How can a small helical protein fit a surface where opposite charges, polar groups and exposed backbone lie among nonpolar side chains? This site on the chaperone CsaA poses that problem across its strands and loops. Any polar group that a binder covers gives up water and needs a suitable partner in return.

Target sequence: MAEFEDFLKLDMRIGTIREAERLEGARVPAFKLKINFGEEIGIKQSSAQITKRYEAKQLIGKQVAAVVNFPPRKIAGFSSEVLVLGGMPGEGDVVLLKTDEPLPNGTKIG

Starting minibinder, 78 residues: GGEELEAMVKRMRELVKEGRYIELVDVAREYRRKAGDDPELIAIMYSYLYESAAAEDNKPEMAYVARKYREYAEKARQ

Structure prediction before any mutation:
């Protein structure tokens, strides 16, 4: 059972995707993303398995919710620094989580 | 030092002129860390970050950055 203290450990922020391209060498198709989280956090990169629903060009300018305080993970030699959040309806589909209106980059999610 | 910070300001200006806003954000983050609490230096950074927000057409970010600019510019005059 999760405690409220567990929730407080996560640093979740809004960011804007500025670059997206296929991650070469990934066994499961994925994009590598560069995401603007503002001047405090900066630009962060992420590997996201969202190729079923999204095309790279369409991702540019989209805002996403992400956890920014996990240790980086290596995926196909790529260092993924943040975890982009999405709904997972099944069959490898992922629907990106976002706020219903745009927010400044780096806005905290709570 | 001061020479390093001046070089970063020049770099941010060039990146804005070239439309290279991803690199601008990275330079600004490093610059902010080194500028400490100097309000004049921080205000300069926000003047360039406004251009990045405008390039994203991110209206809330533009408003946020403009407010931060005014805040630090006022502190610098004190």
């Amino acid at each position: 059972m999760a405690e409220f203290e567990d929730f407080l450990k996560l640093d979740m922020r809004i960011g804007t995707i500025r670059e997206a391209e296929r991650l070469e060498g990934a066994r499961v198709p994925a994009f590598k993303l560069k995401i603007n989280f503002g001047e405090e956090i900066g630009i962060k990169q992420s590997s996201a398995q969202i190729t079923k629903r999204y095309e790279a060009k369409q991702l540019i300018g989209k805002q996403v919710a992400a956890v920014v305080n996990f240790p980086p993970r290596k995926i196909a030699g790529f260092s993924s620094e943040v975890l982009v959040l999405g709904g997972m309806p099944g069959e490898g589909d992922v629907v990106l989580l976002k706020t219903d209106e745009p927010l400044p980059n780096g806005t905290k999610i709570g | 030092g001061g020479e390093e910070l001046e070089a970063m300001v020049k770099r941010m200006r060039e990146l804005v002129k070239e439309g290279r806003y991803i690199e601008l954000v990275d330079v600004a983050r490093e610059y902010r860390r080194k500028a400490g609490d100097d309000p004049e230096l921080i205000a300069i950074m926000y003047s360039y970050l406004y251009e990045s927000a405008a390039a994203e057409d991110n209206k809330p970010e533009m408003a946020y950055v403009a407010r931060k600019y005014r805040e630090y510019a006022e502190k610098a005059r004190q």

All structures here are computed, so every effect on binding is a prediction rather than a measurement. The binder faces the target with helices 2, 3 and 4, and each step makes one or more swaps in the running best, initially the starting design.

## Step 1: Position 56

What does Glu56→Tyr do in binder helix 3?

Result: The variant scores far below the starting design. Binder Glu56 forms a salt bridge with target Arg18, lies against target Thr16 and hydrogen-bonds to target Asn36 and Asn105. With tyrosine, the binder has no reliable placement. A bulky, neutral ring probably cannot replace a carboxylate among these polar partners.

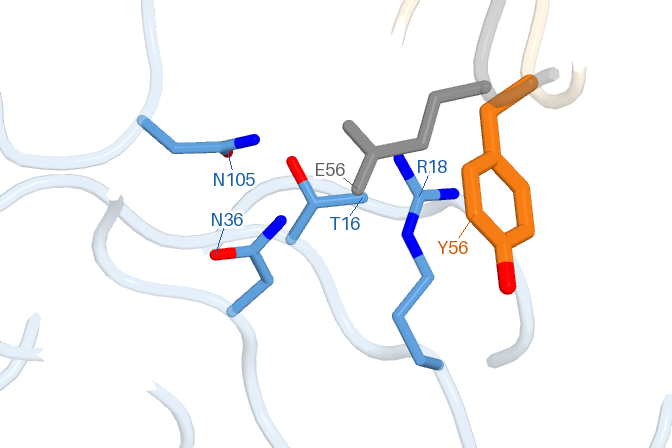
Glu56→Tyr, with the old side chain gray, the new one orange, and target Thr16, Arg18, Asn36 and Asn105 blue. Dashes in these pictures mark polar contacts in a single prediction; the text goes by what most predictions agree on, which may be fewer bonds.

## Step 2: Position 22

How does Ile22→Arg fare in helix 2?

Result: This swap is predicted to weaken binding greatly. Binder Ile22 rests against target Arg18, Glu19 and Ile43, while the arginine variant finds no convincing bound arrangement. Likely causes are the loss of compact nonpolar packing and a new positive charge beside target Arg18.

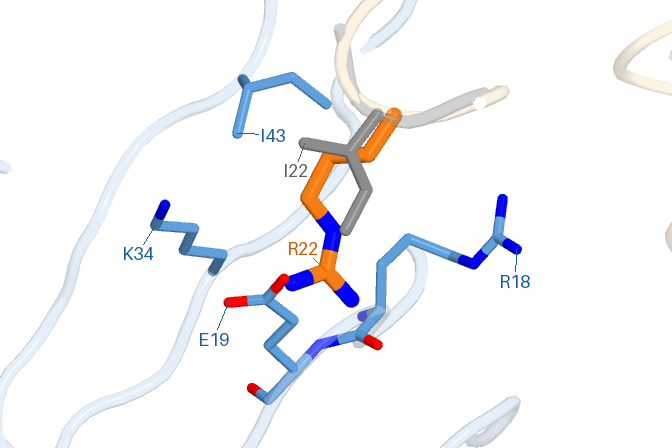
Ile22→Arg, overlaid on the earlier pose, with target Arg18, Glu19, Lys34 and Ile43.

## Step 3: Positions 52, 56 and 61

What follows from Ser52→Gln/Glu56→Met/Glu61→Arg in helices 3 and 4?

Result: The modelled interface deteriorates sharply, leaving the new contacts uncertain. Beforehand, binder Ser52 only grazes target Arg18 and Asn36, and binder Glu61 meets target Pro104 and hydrogen-bonds to the target backbone at Asn105. Methionine cannot reproduce the salt bridge of binder Glu56, a plausible cost, but the three effects cannot be separated.

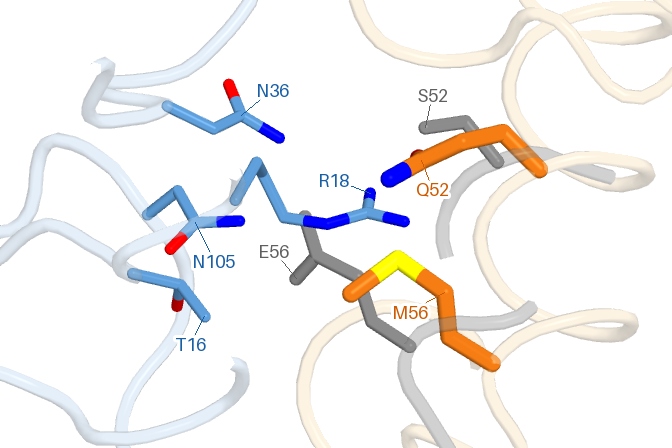
Glu56→Met and Ser52→Gln, overlaid on the earlier pose, with target Thr16, Arg18, Asn36 and Asn105.

## Step 4: Positions 29, 56 and 60

How does Arg29→Tyr/Glu56→Asp/Pro60→Ile, spanning helices 2 to 4, compare?

Result: It is a much poorer predicted binder, with no dependable pose. In the running best, binder Arg29 hydrogen-bonds to the target backbone at Glu40 and Ile41, and binder Pro60 nestles against target Pro102, Leu103 and Pro104. Both loop contacts may suffer, alongside any cost of shortening the acid at 56.

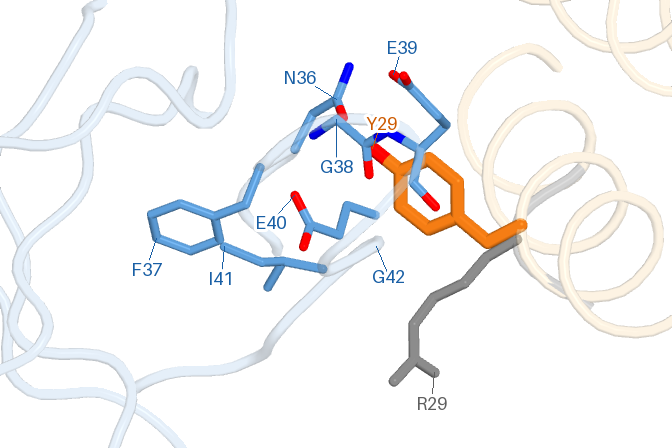
Arg29→Tyr, overlaid on the earlier pose, with the target stretch from Asn36 to Gly42.

## Step 5: Position 56

What does Glu56→Asp do alone?

Result: The design scores below the running best, which is still the starting sequence. Its placement is uncertain. Aspartate keeps the charge but is one carbon shorter, suggesting that glutamate's reach matters for engaging target Arg18, Asn36 and Asn105 together.

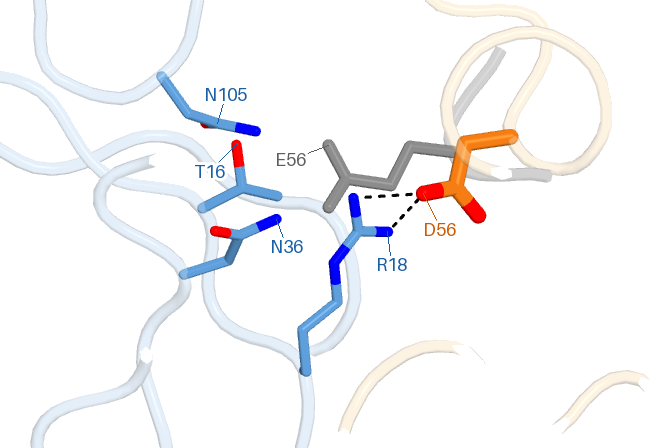
Glu56→Asp with target Thr16, Arg18, Asn36 and Asn105.

## Step 6: Position 26

What happens with Asp26→Glu in helix 2?

Result: Predicted binding is about the same, and the swap is not kept. Either acid leans on target Ile43. Binder Glu56 gains a hydrogen bond to target Thr16, while binder Tyr64 loses one to target Glu39 and binder Val25 leaves target Asn36. These shifts may roughly cancel.

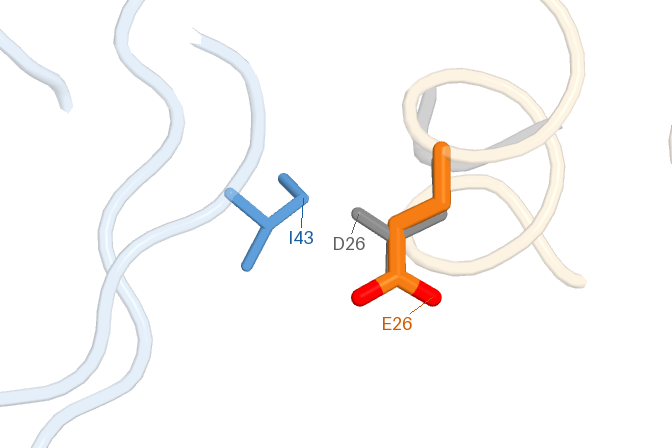
Asp26→Glu beside target Ile43.

## Step 7: Position 55

How does the design respond to Ala55→Asp in helix 3?

Result: The modelled interface improves, and this becomes the running best. Alanine has no steady target contact, whereas aspartate forms a salt bridge with target Arg18. Binder Ser52 now hydrogen-bonds to that arginine too, and binder Ile22 reaches target Lys34, although binder Glu61 loses contact with target Pro104. Arginine's broad charged group can serve several partners, which probably lets the new acid complement binder Glu56.

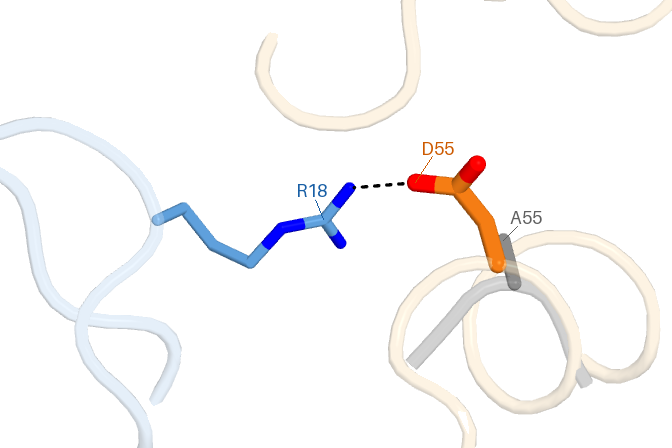
Ala55→Asp beside target Arg18.

## Step 8: Positions 55, 60 and 64

What is the effect of Asp55→Arg/Pro60→Leu/Tyr64→Phe in helices 3 and 4?

Result: The variant is expected to be a far weaker binder, and it cannot be placed with confidence. Arginine puts a like charge where aspartate pairs with target Arg18. Leucine replaces the compact ring against the target's Pro102 loop, and phenylalanine lacks the hydroxyl that bonds to target Glu39. Any of these could contribute.

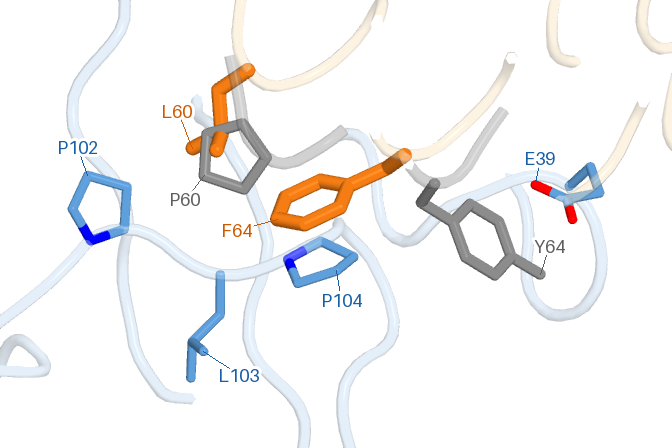
Tyr64→Phe and Pro60→Leu with target Glu39, Pro102, Leu103 and Pro104.

## Step 9: Positions 25, 55 and 64

Where does Val25→Phe/Asp55→Gly/Tyr64→Leu leave the design?

Result: It scores far below the running best. In helix 2, phenylalanine retains valine's contacts with target Asn36 and Ile43 and trades target Gly42 for Gly38 and Glu39. Glycine gives up the salt bridge to target Arg18, and leucine still touches target Pro104 but cannot hydrogen-bond to target Glu39. Binder Asp26, Arg29 and Met45 also lose packing. New hydrogen bonds to target Leu103 and Asn105 apparently do not compensate, though no single swap can be blamed.

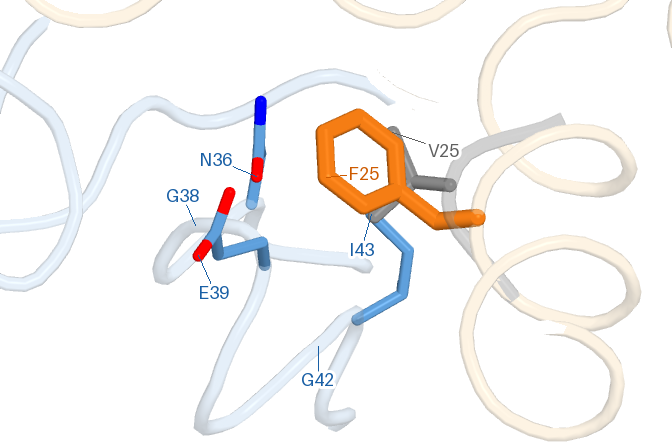
Val25→Phe with target Asn36, Gly38, Glu39, Gly42 and Ile43.

## Step 10: Position 29

What does Arg29→His do in helix 2?

Result: The design scores about level with the running best, so arginine stays. Histidine hydrogen-bonds to the target backbone at Glu39 instead of Glu40 and Ile41, and lies against target Ile41 and Gly42. Removing a positive charge near target Lys44 may offset losses elsewhere, including the bonds from binder Ser52 and Asp55 to target Arg18.

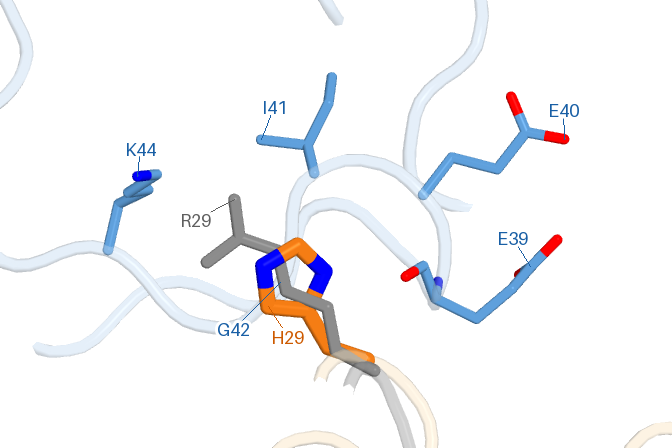
Arg29→His with target Glu39, Glu40, Ile41, Gly42 and Lys44.

## Step 11: Position 64

How does Tyr64→Arg fare in helix 4?

Result: The swap is predicted to strengthen binding and joins Asp55 in the running best. Tyrosine's hydrogen bond to target Glu39 gives way to a salt bridge, while packing against target Pro104 persists. Binder Asn58 gains a hydrogen bond to target Asn105, and binder Met45 loses touch with target Glu39. A positive charge plausibly suits this spot because binder Glu61 also lies close to that target acid.

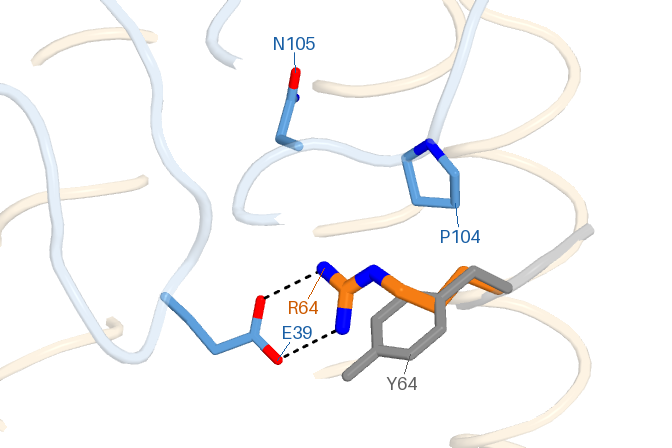
Tyr64→Arg with target Glu39, Pro104 and Asn105.

## Step 12: Position 29

What does Arg29→His do now that the binder carries Arg64?

Result: The modelled interface deteriorates severely. Binder Arg29 bonds to the target backbone at Glu40 and Ile41, but the histidine variant has no trustworthy pose to compare. The contacts do not explain the difference from step 10, though the contrast suggests that this swap depends on the surrounding sequence.

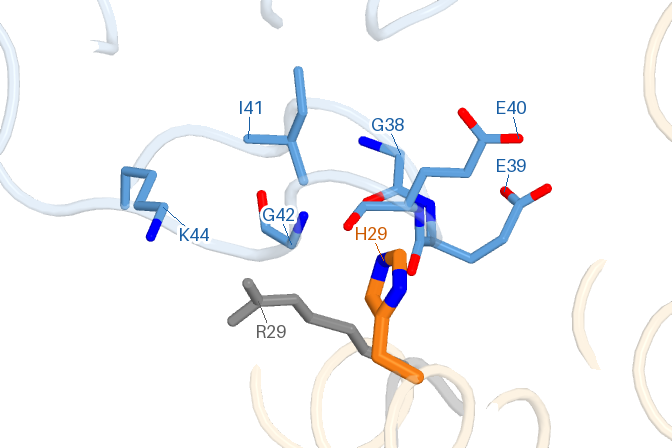
Arg29→His, overlaid on the earlier pose, with target Gly38 through Gly42 and Lys44.

## Step 13: Positions 3, 29 and 52

What comes of Glu3→Lys/Arg29→His/Ser52→Asn?

Result: This is a far poorer predicted binder, with no settled position on the target. Binder Glu3, in helix 1, has no lasting target contact, while replacing binder Ser52 may disturb its hydrogen bond to target Arg18. The histidine swap alone causes a large drop in this background, so little can be concluded about the other two.

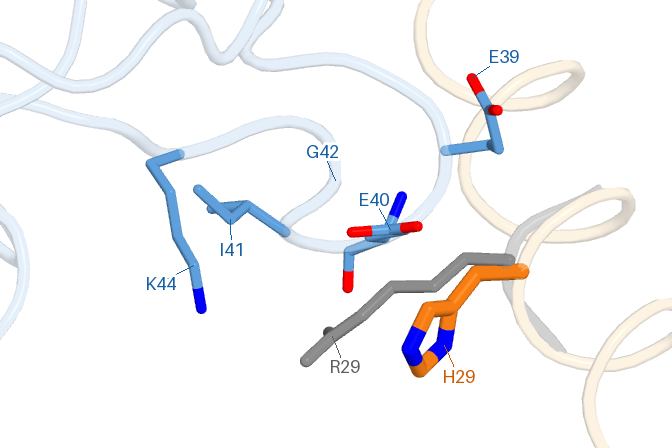
Arg29→His, overlaid on the earlier pose, with target Glu39 through Gly42 and Lys44.

## Step 14: Position 21

How does Tyr21→Phe in helix 2 compare?

Result: Predicted binding is essentially unchanged, and the running best stands. Either ring only brushes target Arg18, so the hydroxyl seems to add little. Binder Glu56 loses its hydrogen bond to target Thr16 without evident cost.

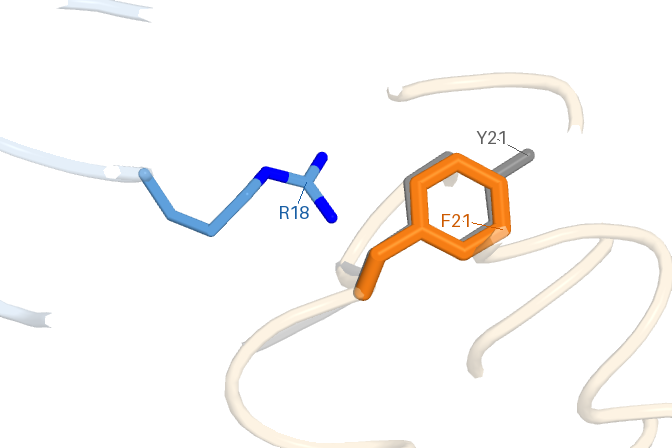
Tyr21→Phe beside target Arg18.

## Step 15: Position 26

What happens with Asp26→Ala?

Result: The swap is predicted to weaken binding markedly. Aspartate sits against target Ile43, which alanine scarcely reaches. The bond from binder Glu56 to target Thr16 also disappears, but step 14 tolerates that loss. Since glutamate is acceptable here in step 6, the position probably needs length, negative charge or both.

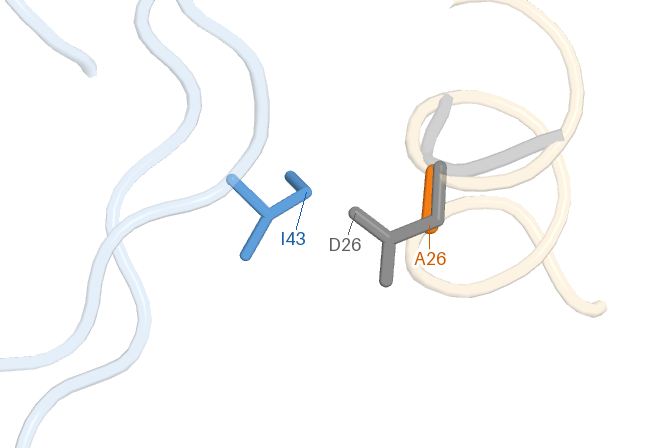
Asp26→Ala beside target Ile43.

## Step 16: Positions 21, 26 and 29

What does Tyr21→Phe/Asp26→Glu/Arg29→His do in helix 2?

Result: The variant is expected to be a stronger binder, and all three swaps are kept. Binder Phe21 still only skims target Arg18, and binder Glu26 maintains contact with target Ile43. Binder His29 hydrogen-bonds to the target backbone at Glu39 and Glu40 and rests on target Ile41 and Gly42, without arginine's charge near target Lys44. Binder Arg32 gains a salt bridge to target Glu40.

None of these swaps helps when tried alone. Together they may seat helix 2 more favorably against the loop, so the credit belongs to the combination.

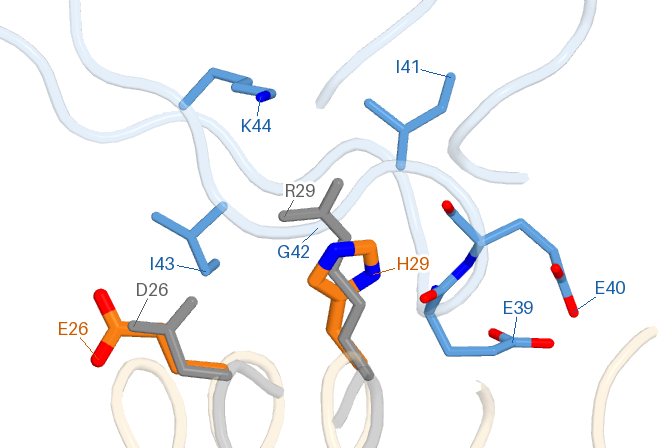
Arg29→His and Asp26→Glu with the target stretch from Glu39 to Lys44.

## The resulting design

The overall best comes from step 16 and carries Tyr21→Phe/Asp26→Glu/Arg29→His/Ala55→Asp/Tyr64→Arg. It scores far above the starting design, and its interface is modelled with confidence.

Final sequence: GGEELEAMVKRMRELVKEGRFIELVEVAHEYRRKAGDDPELIAIMYSYLYESAADEDNKPEMARVARKYREYAEKARQ

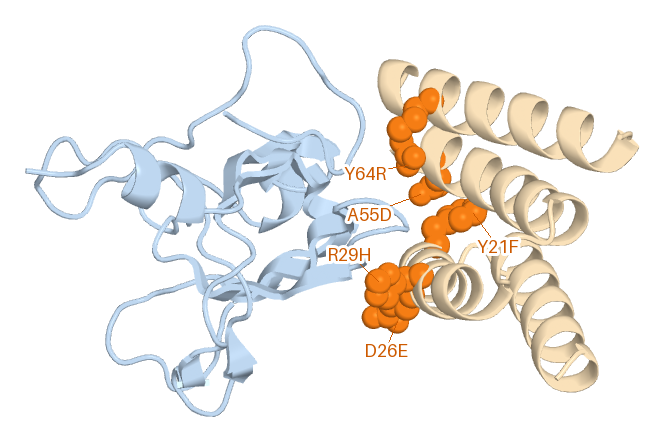
The whole final complex, with the target pale blue, the binder pale orange and side chains that differ from the start as orange spheres.

## What this target wants

The predictions favor complementary charges with suitable reach. Target Arg18 is best served by binder Glu56 and Asp55, supported by Ser52. Target Glu39 pairs with arginine at binder position 64, while binder Tyr46 and Leu49 lie against it.

Around these charges, the favored design keeps compact nonpolar side chains: binder Ile22 and Val25 against target Ile43, and binder Pro60 against the target's Pro102 loop. Positions 25 and 60 are changed only in combinations, so their needs are less certain. Binder position 26 favors an acid long enough to reach target Ile43. Position 29 favors a hydrogen-bond donor to the target's loop backbone, with histidine coming out ahead only alongside binder Phe21 and Glu26, where binder Arg32 also reaches target Glu40.

The predictions argue against shortening or neutralizing binder Glu56, placing arginine at 22, trimming 26 to alanine, or assuming that a swap tolerated in one sequence will be tolerated in the next.